# One substitution at a time on a minibinder for bacterial 3-dehydroquinate dehydratase

Target, bacterial 3-dehydroquinate dehydratase: MMRLGVLQGSNLNRLGRRDPAKYGTTTLAQITEDIDAAGRRLGFVAGHVQSNHEGVLVDWLHEHGDDLDALVLNPAGFTSTGYPLLDACKDSGLPLAVVHISAFPAIDGRERTDVFAPYATVYLTGAGPHGYRLAAEALLLRQPTP
Starting binder, a 67-residue minibinder: SEEERRRLIAEKYAELKELFAESDRLLAEEDPSFKSMTPAERLARRQAFHAKHGLNEKFWAIRESMN

Predicted structure:
């Protein structure tokens, strides 16, 4: 059983209430349920946190990080400014998968830097809400086999 | 209440942590080389041990009780 931390940044609690052409209609609750269903099928258990406050994500990782095997992070609004959260991820020593629902490099990549990207074992953009499940699966497949 | 819900979730995380820790102790007794493995090697070895001993259902029962 792999122990996964799923950390979700600012404004992601508003998914399903924004422009559906841009963000689709999937809610954060539905994403969380899809991740947990994938965990049951694939052999991981996830802890979930979403916050509009970077410090809450940092504190969550400090509290739970020693009980985890890997991280999935959608930094959202913290993508270009989230150095405190990045430092917490680096200090955990955990494999990091970074997920963006949109195709971040194609939309924002020339104007905004993803400060997490250089430290990501898995970097996944543009898969919509499926990106979380795919990132978790990629982390499973990257572990050494006997 | 929200505070009561948070306390219940925290109790379930503690229960999950204890089950993982007990599983690791039993694994190290069965395979003493476990303690000298890298984190990634230990993860693979745990997955095999958890499957062999039917522990996955217990982990999911605890996780699902948090919802």
């Amino acid at each position: 059983m792999m122990r996964l931390g799923v950390l979700q940044g600012s404004n992601l609690n508003r998914l399903g209430r924004r422009d559906p052409a841009k963000y689709g209609t999937t809610t954060l609750a539905q994403i969380t349920e899809d991740i947990d269903a994938a965990g049951r099928r694939l052999g991981f258990v996830a802890g979930h946190v979403q916050s509009n406050h970077e410090g809450v994500l940092v504190d969550w990782l400090h509290e739970h990080g020693d009980d985890l095997d890997a991280l999935v992070l959608n930094p959202a609004g913290f993508t270009s400014t989230g150095y405190p959260l990045l430092d917490a991820c680096k200090d955990s020593g955990l494999p990091l998968a970074v997920v963006h629902i949109s195709a971040f490099p194609a939309i924002d990549g020339r104007e905004r830097t993803d400060v997490f990207a250089p430290y990501a074992t898995v970097y996944l953009t543009g898969a919509g809400p499926h990106g979380y499940r795919l990132a978790a699966e990629a982390l499973l497949l990257r572990q050494p086999t006997p | 209440s929200e505070e009561e819900r948070r306390r219940l979730i925290a109790e379930k995380y503690a229960e999950l942590k204890e089950l993982f820790a007990e599983s690791d102790r039993l694994l190290a007794e069965e395979d003493p080389s476990f303690k000298s493995m890298t984190p990634a090697e230990r993860l693979a070895r745990r997955q095999a041990f958890h499957a062999k001993h039917g522990l996955n259902e217990k982990f999911w029962a605890i996780r699902e009780s948090m919802n």

The target is an enzyme of the shikimate pathway, and the sequence may be one domain of it. The binder meets a surface of mixed character. Target Met1, Met2 and Val45 offer greasy contacts, target Arg3, Arg40 and Arg41 bring positive charge, and target Asp36, Asp66, Asp67 and Asp69 bring negative charge. Nothing here was made or tested in a laboratory: structures and binding effects alike are computed predictions.

In the starting design, helices 1, 3 and 4 of the binder supplied the contacts. Each step below was compared with the template, meaning the best design so far, and a substitution was carried forward only if it beat that template.

## 1. Phenylalanine in place of Asn67

Asn67 is the binder's last residue, in the loop after helix 4. It made only marginal contact with target Asp36. The substitution put a large aromatic ring there.

By the score, the variant was far inferior, and the template stayed as it was. The model did not settle on a trustworthy pose, so no new contacts can be read. Perhaps a greasy ring gained little beside a charged aspartate.

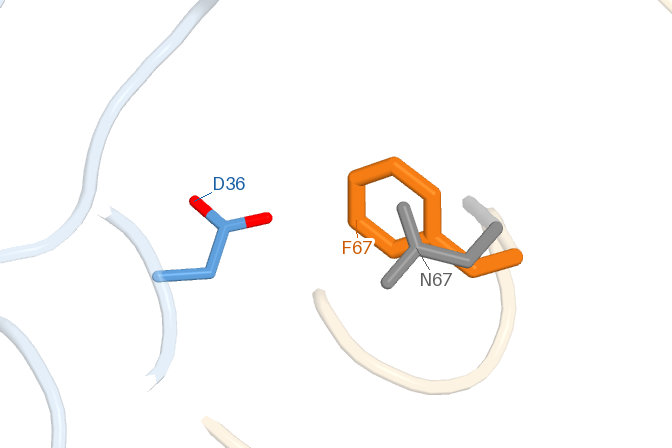
Phenylalanine in place of binder Asn67, near target Asp36, with the old side chain gray, the new one orange and the target blue; the variant is laid onto the earlier pose. The close-ups each come from a single predicted structure, whose polar contacts are dashed; the description keeps to bonds found in a majority of the models.

## 2. Histidine in place of Tyr13

Tyr13, on helix 1, packed against target His64. Histidine is smaller, still aromatic, and more polar.

The substitution was predicted to be harmless, with no real change in rank, so the template was kept. His13 held no lasting contact with the target. The contact with target His64 apparently contributed little in this pose.

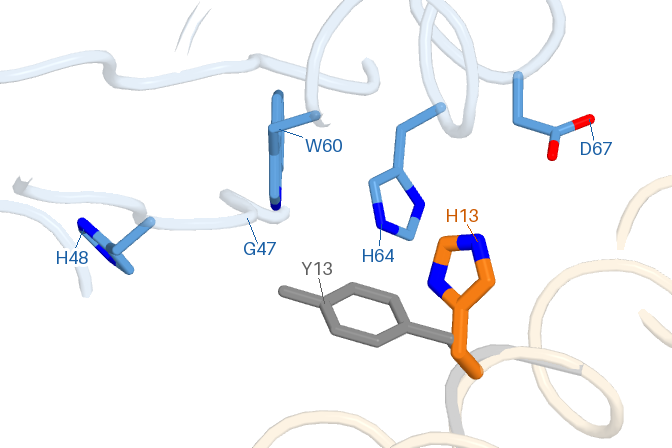
Histidine in place of binder Tyr13, with target Gly47, His48, Trp60, His64 and Asp67 drawn.

## 3. Tyrosine in place of Phe59

Phe59, on helix 4, packed against target Met1. Tyrosine keeps the ring and adds a hydroxyl group.

The predicted effect was strongly negative, and the template did not change. The pose could not be trusted either, so the contacts do not explain why one added hydroxyl should cost so much.

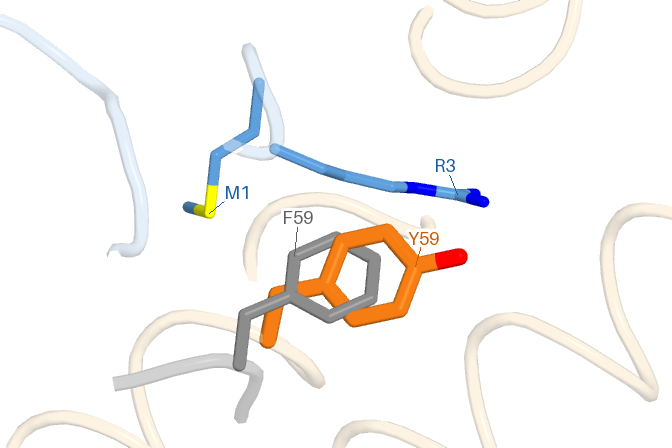
Tyrosine in place of binder Phe59, with target Met1 and Arg3 drawn.

## 4. Alanine in place of Gln47

Gln47, on helix 3, also lay against target Met1. Alanine cuts the side chain down to a single methyl group.

Predicted binding was weaker, and the template stood. No reliable pose emerged for the variant. A likely reason is the lost reach, since alanine is too short to replace what glutamine covered.

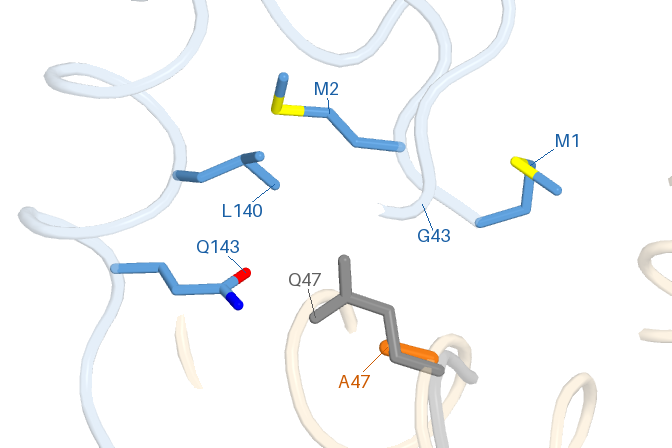
Alanine in place of binder Gln47, laid onto the earlier pose, with target Met1, Met2, Gly43, Leu140 and Gln143 drawn.

## 5. Valine in place of Trp60

Trp60, on helix 4, packed on target Gly39 and Arg40. Valine is greasy too, but far smaller.

The variant came out level with the template, which was retained. The binder was placed differently, however, and Val60 had no steady contact with the target. Because the whole pose changed, this result says little about what tryptophan was worth in the original one.

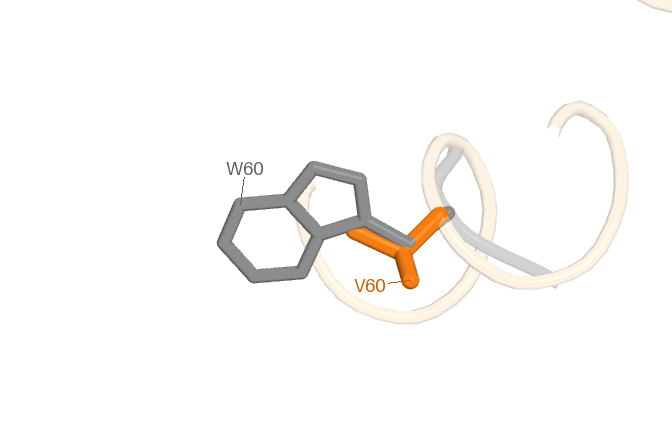
Valine in place of binder Trp60, with the old binder laid onto the new pose; no target residue is close enough to be drawn.

## 6. Aspartate in place of Phe59

This step returned to Phe59 and its packing on target Met1, this time swapping the ring for a short, negatively charged side chain.

The modelled interface deteriorated, and the template was unchanged. Again there was no dependable pose. Aspartate probably could not stand in for a greasy ring against methionine.

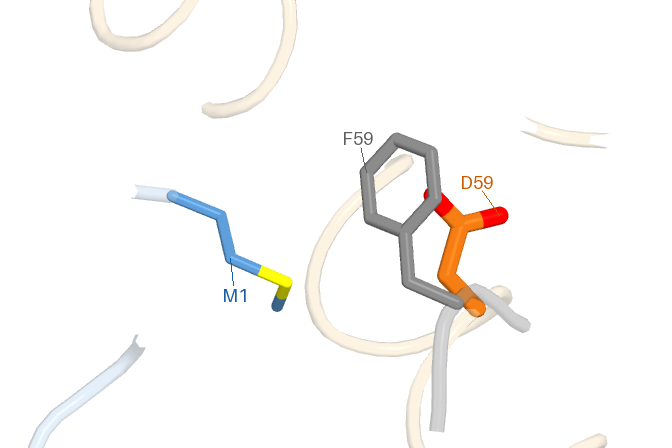
Aspartate in place of binder Phe59, with target Met1 drawn.

## 7. Valine in place of Phe20

Phe20, on helix 1, packed on target Met1, Arg3 and Val45. Valine stays nonpolar but loses the ring and much of the bulk.

The variant was inferior by the score, so Phe20 remained. Its pose was too uncertain to interpret. The loss of size is the likeliest cause, as the greasy character was preserved.

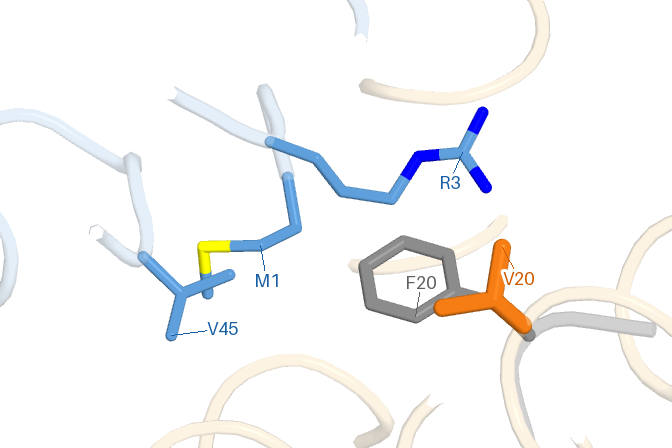
Valine in place of binder Phe20, laid onto the earlier pose, with target Met1, Arg3 and Val45 drawn.

## 8. Lysine in place of Leu43

Leu43, on helix 3, packed on target Met2 and Asp69. Lysine brings a positive charge, which might look attractive next to an aspartate.

It was predicted to be very harmful, and the template kept its leucine. The model gave no convincing pose. One possible reading is that the charge suited target Met2 poorly, whatever it offered target Asp69.

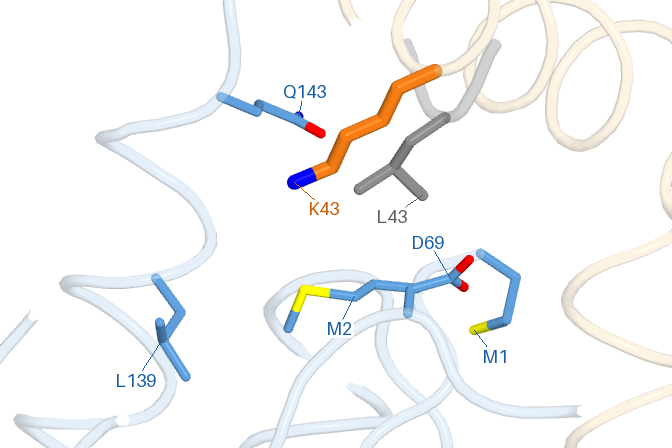
Lysine in place of binder Leu43, laid onto the earlier pose, with target Met1, Met2, Asp69, Leu139 and Gln143 drawn.

## 9. Tyrosine in place of Glu64

Glu64, on helix 4, formed a salt bridge with target Arg40. Tyrosine is larger and carries no charge.

Predicted binding was much weaker, and the template was left alone. The variant's pose was unreliable. Losing the negative charge opposite target Arg40 is a plausible reason.

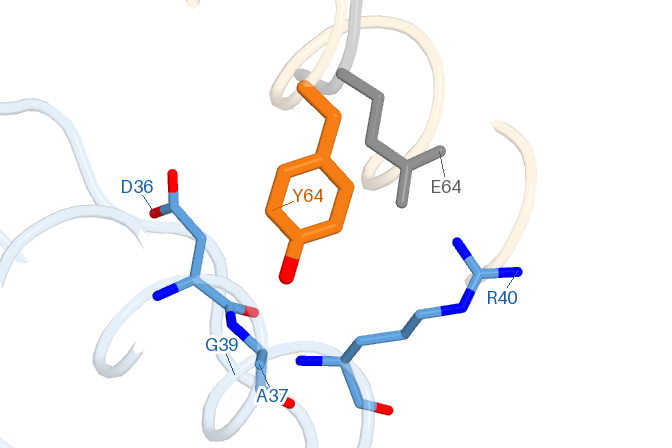
Tyrosine in place of binder Glu64, laid onto the earlier pose, with target Asp36, Ala37, Gly39 and Arg40 drawn.

## 10. Methionine in place of Arg63

Arg63, on helix 4, had several contacts: a salt bridge with target Asp36, packing on target Val45, and a hydrogen bond to the backbone of target Ala46. Methionine gives up the charge for a flexible, greasy chain.

The modelled interface improved by a wide margin, and this variant became the new template. Met63 packed on target Met1, Arg40 and Val45. The binder also shifted: Tyr13 now hydrogen-bonded to target Arg40 and packed on target Val45, while Lys17 lost its salt bridge with target Asp67. Methionine probably suited the greasy neighbors better, though the shift may account for part of the gain.

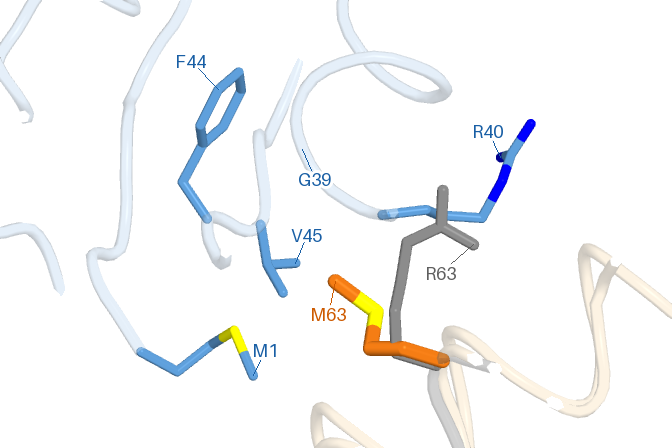
Methionine in place of binder Arg63, with the old binder laid onto the new pose and target Met1, Gly39, Arg40, Phe44 and Val45 drawn.

## 11. Glutamate in place of Asp24

In the new template, Asp24 on helix 1 formed a salt bridge with target Arg3, despite sitting near the like charge of target Asp67. Glutamate has the same charge on a slightly longer chain.

The outcome was far worse, and the template held. Glu24 lost the salt bridge but stayed close to target Asp67, and Trp60 no longer packed on target Met1. Since the charge was the same, the extra length is the likely culprit.

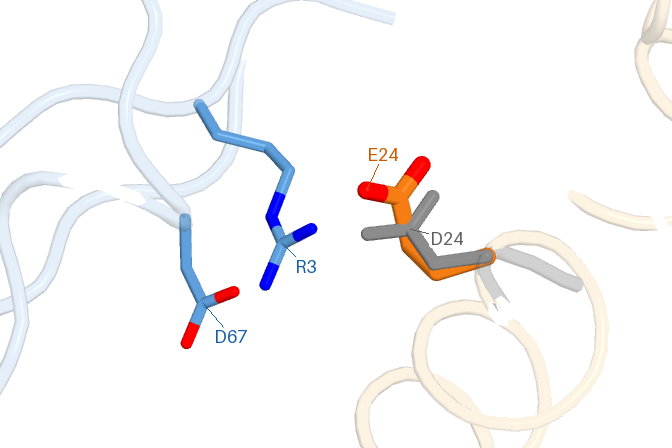
Glutamate in place of binder Asp24, with target Arg3 and Asp67 drawn.

## 12. Alanine in place of Tyr13

After the shift in pose, Tyr13 packed on target Asp36 and Val45 and hydrogen-bonded to target Arg40. Alanine can do almost none of this.

The substitution was predicted to be harmful, and the template kept Tyr13. Ala13 had no steady contact with the target, and Gln47 lost a hydrogen bond to target Gln143. The missing ring and hydroxyl fit the result.

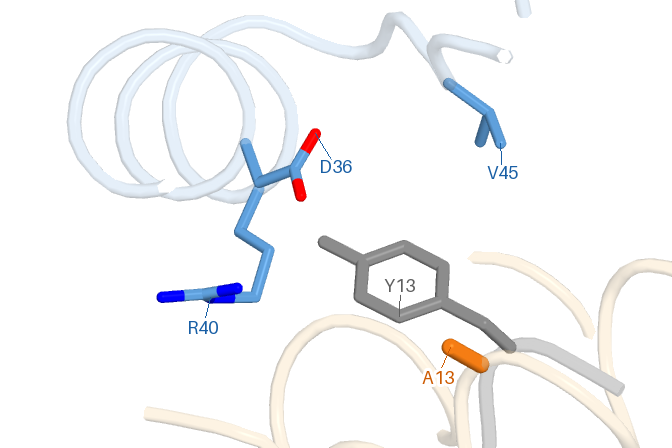
Alanine in place of binder Tyr13, with target Asp36, Arg40 and Val45 drawn.

## 13. Tyrosine in place of Leu43

In this template, Leu43 packed on target Asp69. Tyrosine adds an aromatic ring and a polar hydroxyl without adding charge.

The variant was superior by the score and became the template. Tyr43 packed on target Met2, Asp69, Gln143 and Pro144. Gln47 exchanged its hydrogen bond with target Gln143 for one to the backbone of target Met1. The wider ring probably helped by covering more of this mixed surface.

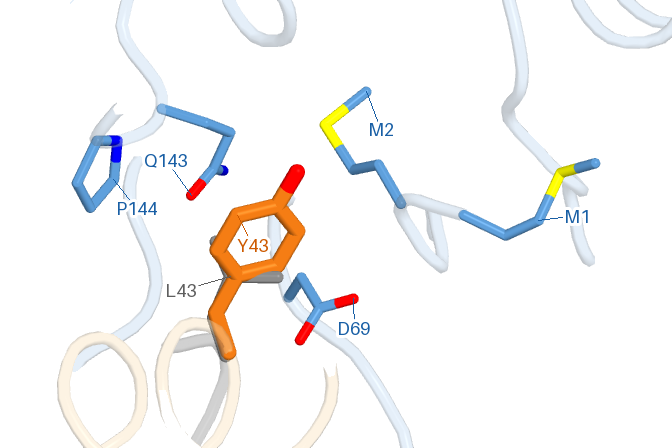
Tyrosine in place of binder Leu43, with target Met1, Met2, Asp69, Gln143 and Pro144 drawn.

## 14. Tyrosine in place of Phe59

The substitution from step 3 came back on the improved template, where Phe59 still packed on target Met1.

This time the predicted effect was neutral, and phenylalanine stayed. Tyr59 kept the packing on target Met1, and Arg42 gained a hydrogen bond to the backbone of target Leu68. With the ring contact intact, the hydroxyl seemed tolerable here.

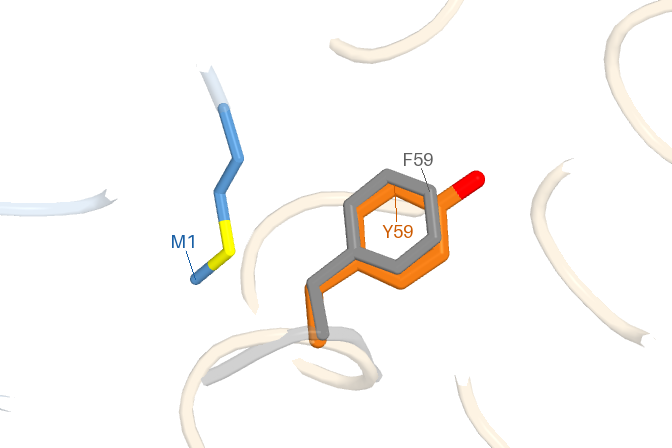
Tyrosine in place of binder Phe59 in the later template, with target Met1 drawn.

## 15. Aspartate in place of His50

His50, on helix 3, only grazed target Arg3. Aspartate is smaller and negatively charged.

Predicted binding was essentially unchanged, so the template was not replaced. Asp50 made just a slight contact with target Met1. Nearby, Arg46 gained a hydrogen bond to that residue's backbone, while Arg42 lost its packing on target Asp66. With so little contact before or after, a small effect is unsurprising.

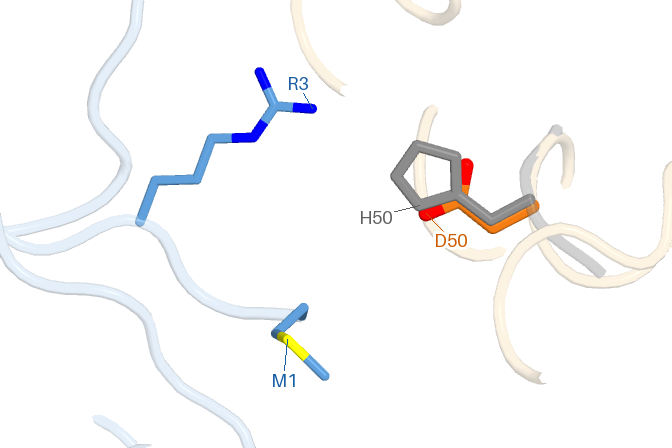
Aspartate in place of binder His50, with target Met1 and Arg3 drawn.

## 16. Glutamine in place of Asn67

Asn67 now sat at the fringe of target Arg40. Glutamine keeps the same amide group on a longer chain.

The two ranked about equally, and the template remained. Gln67 found no steady contact, which suggests that the extra length gained nothing at this edge.

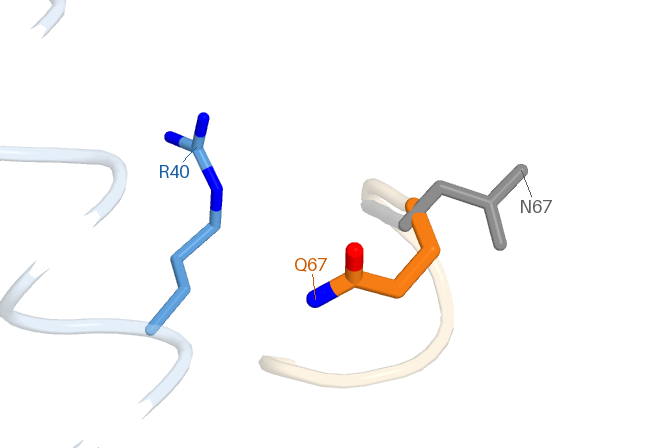
Glutamine in place of binder Asn67, with target Arg40 drawn.

## The best design and what this target wants

The best design overall is the template from step 13, carrying methionine at 63 and tyrosine at 43. It ranked far ahead of the starting design, with a confidently predicted interface.

Final binder: SEEERRRLIAEKYAELKELFAESDRLLAEEDPSFKSMTPAERYARRQAFHAKHGLNEKFWAIMESMN

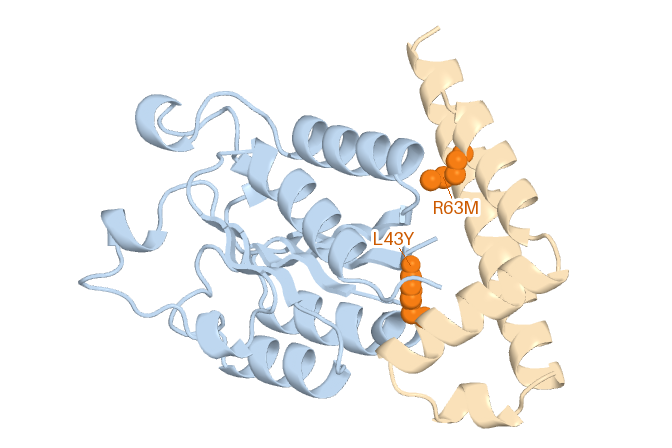
The whole final complex, with the target pale blue, the binder pale orange and the side chains that differ from the start shown as orange spheres.

The predictions favor a greasy core around target Met1 and Val45. Binder position 63 did best with methionine, although the pose moved at the same time. Position 20 favored the bulk of phenylalanine over valine. Position 59 wants an aromatic ring: aspartate was worse, while tyrosine failed in the first template and was neutral in the later one.

Position 43 calls for a broad, uncharged side chain facing target Met2, Asp69 and Pro144; tyrosine surpassed leucine, and lysine did badly. Position 47 favors glutamine over alanine.

Charge matters in specific places. Aspartate at 24 suits target Arg3, and even glutamate was a poor substitute. Glutamate at 64 was favored over tyrosine near target Arg40, though that was tried only in the first pose. Position 13 depends on context: histidine was neutral at first, but after the shift tyrosine was clearly preferred to alanine.

Positions 50 and 67 are at the margin. Small polar changes there mattered little, but phenylalanine at 67 is best avoided. Tryptophan at 60 remains an open question, because its only replacement changed the pose.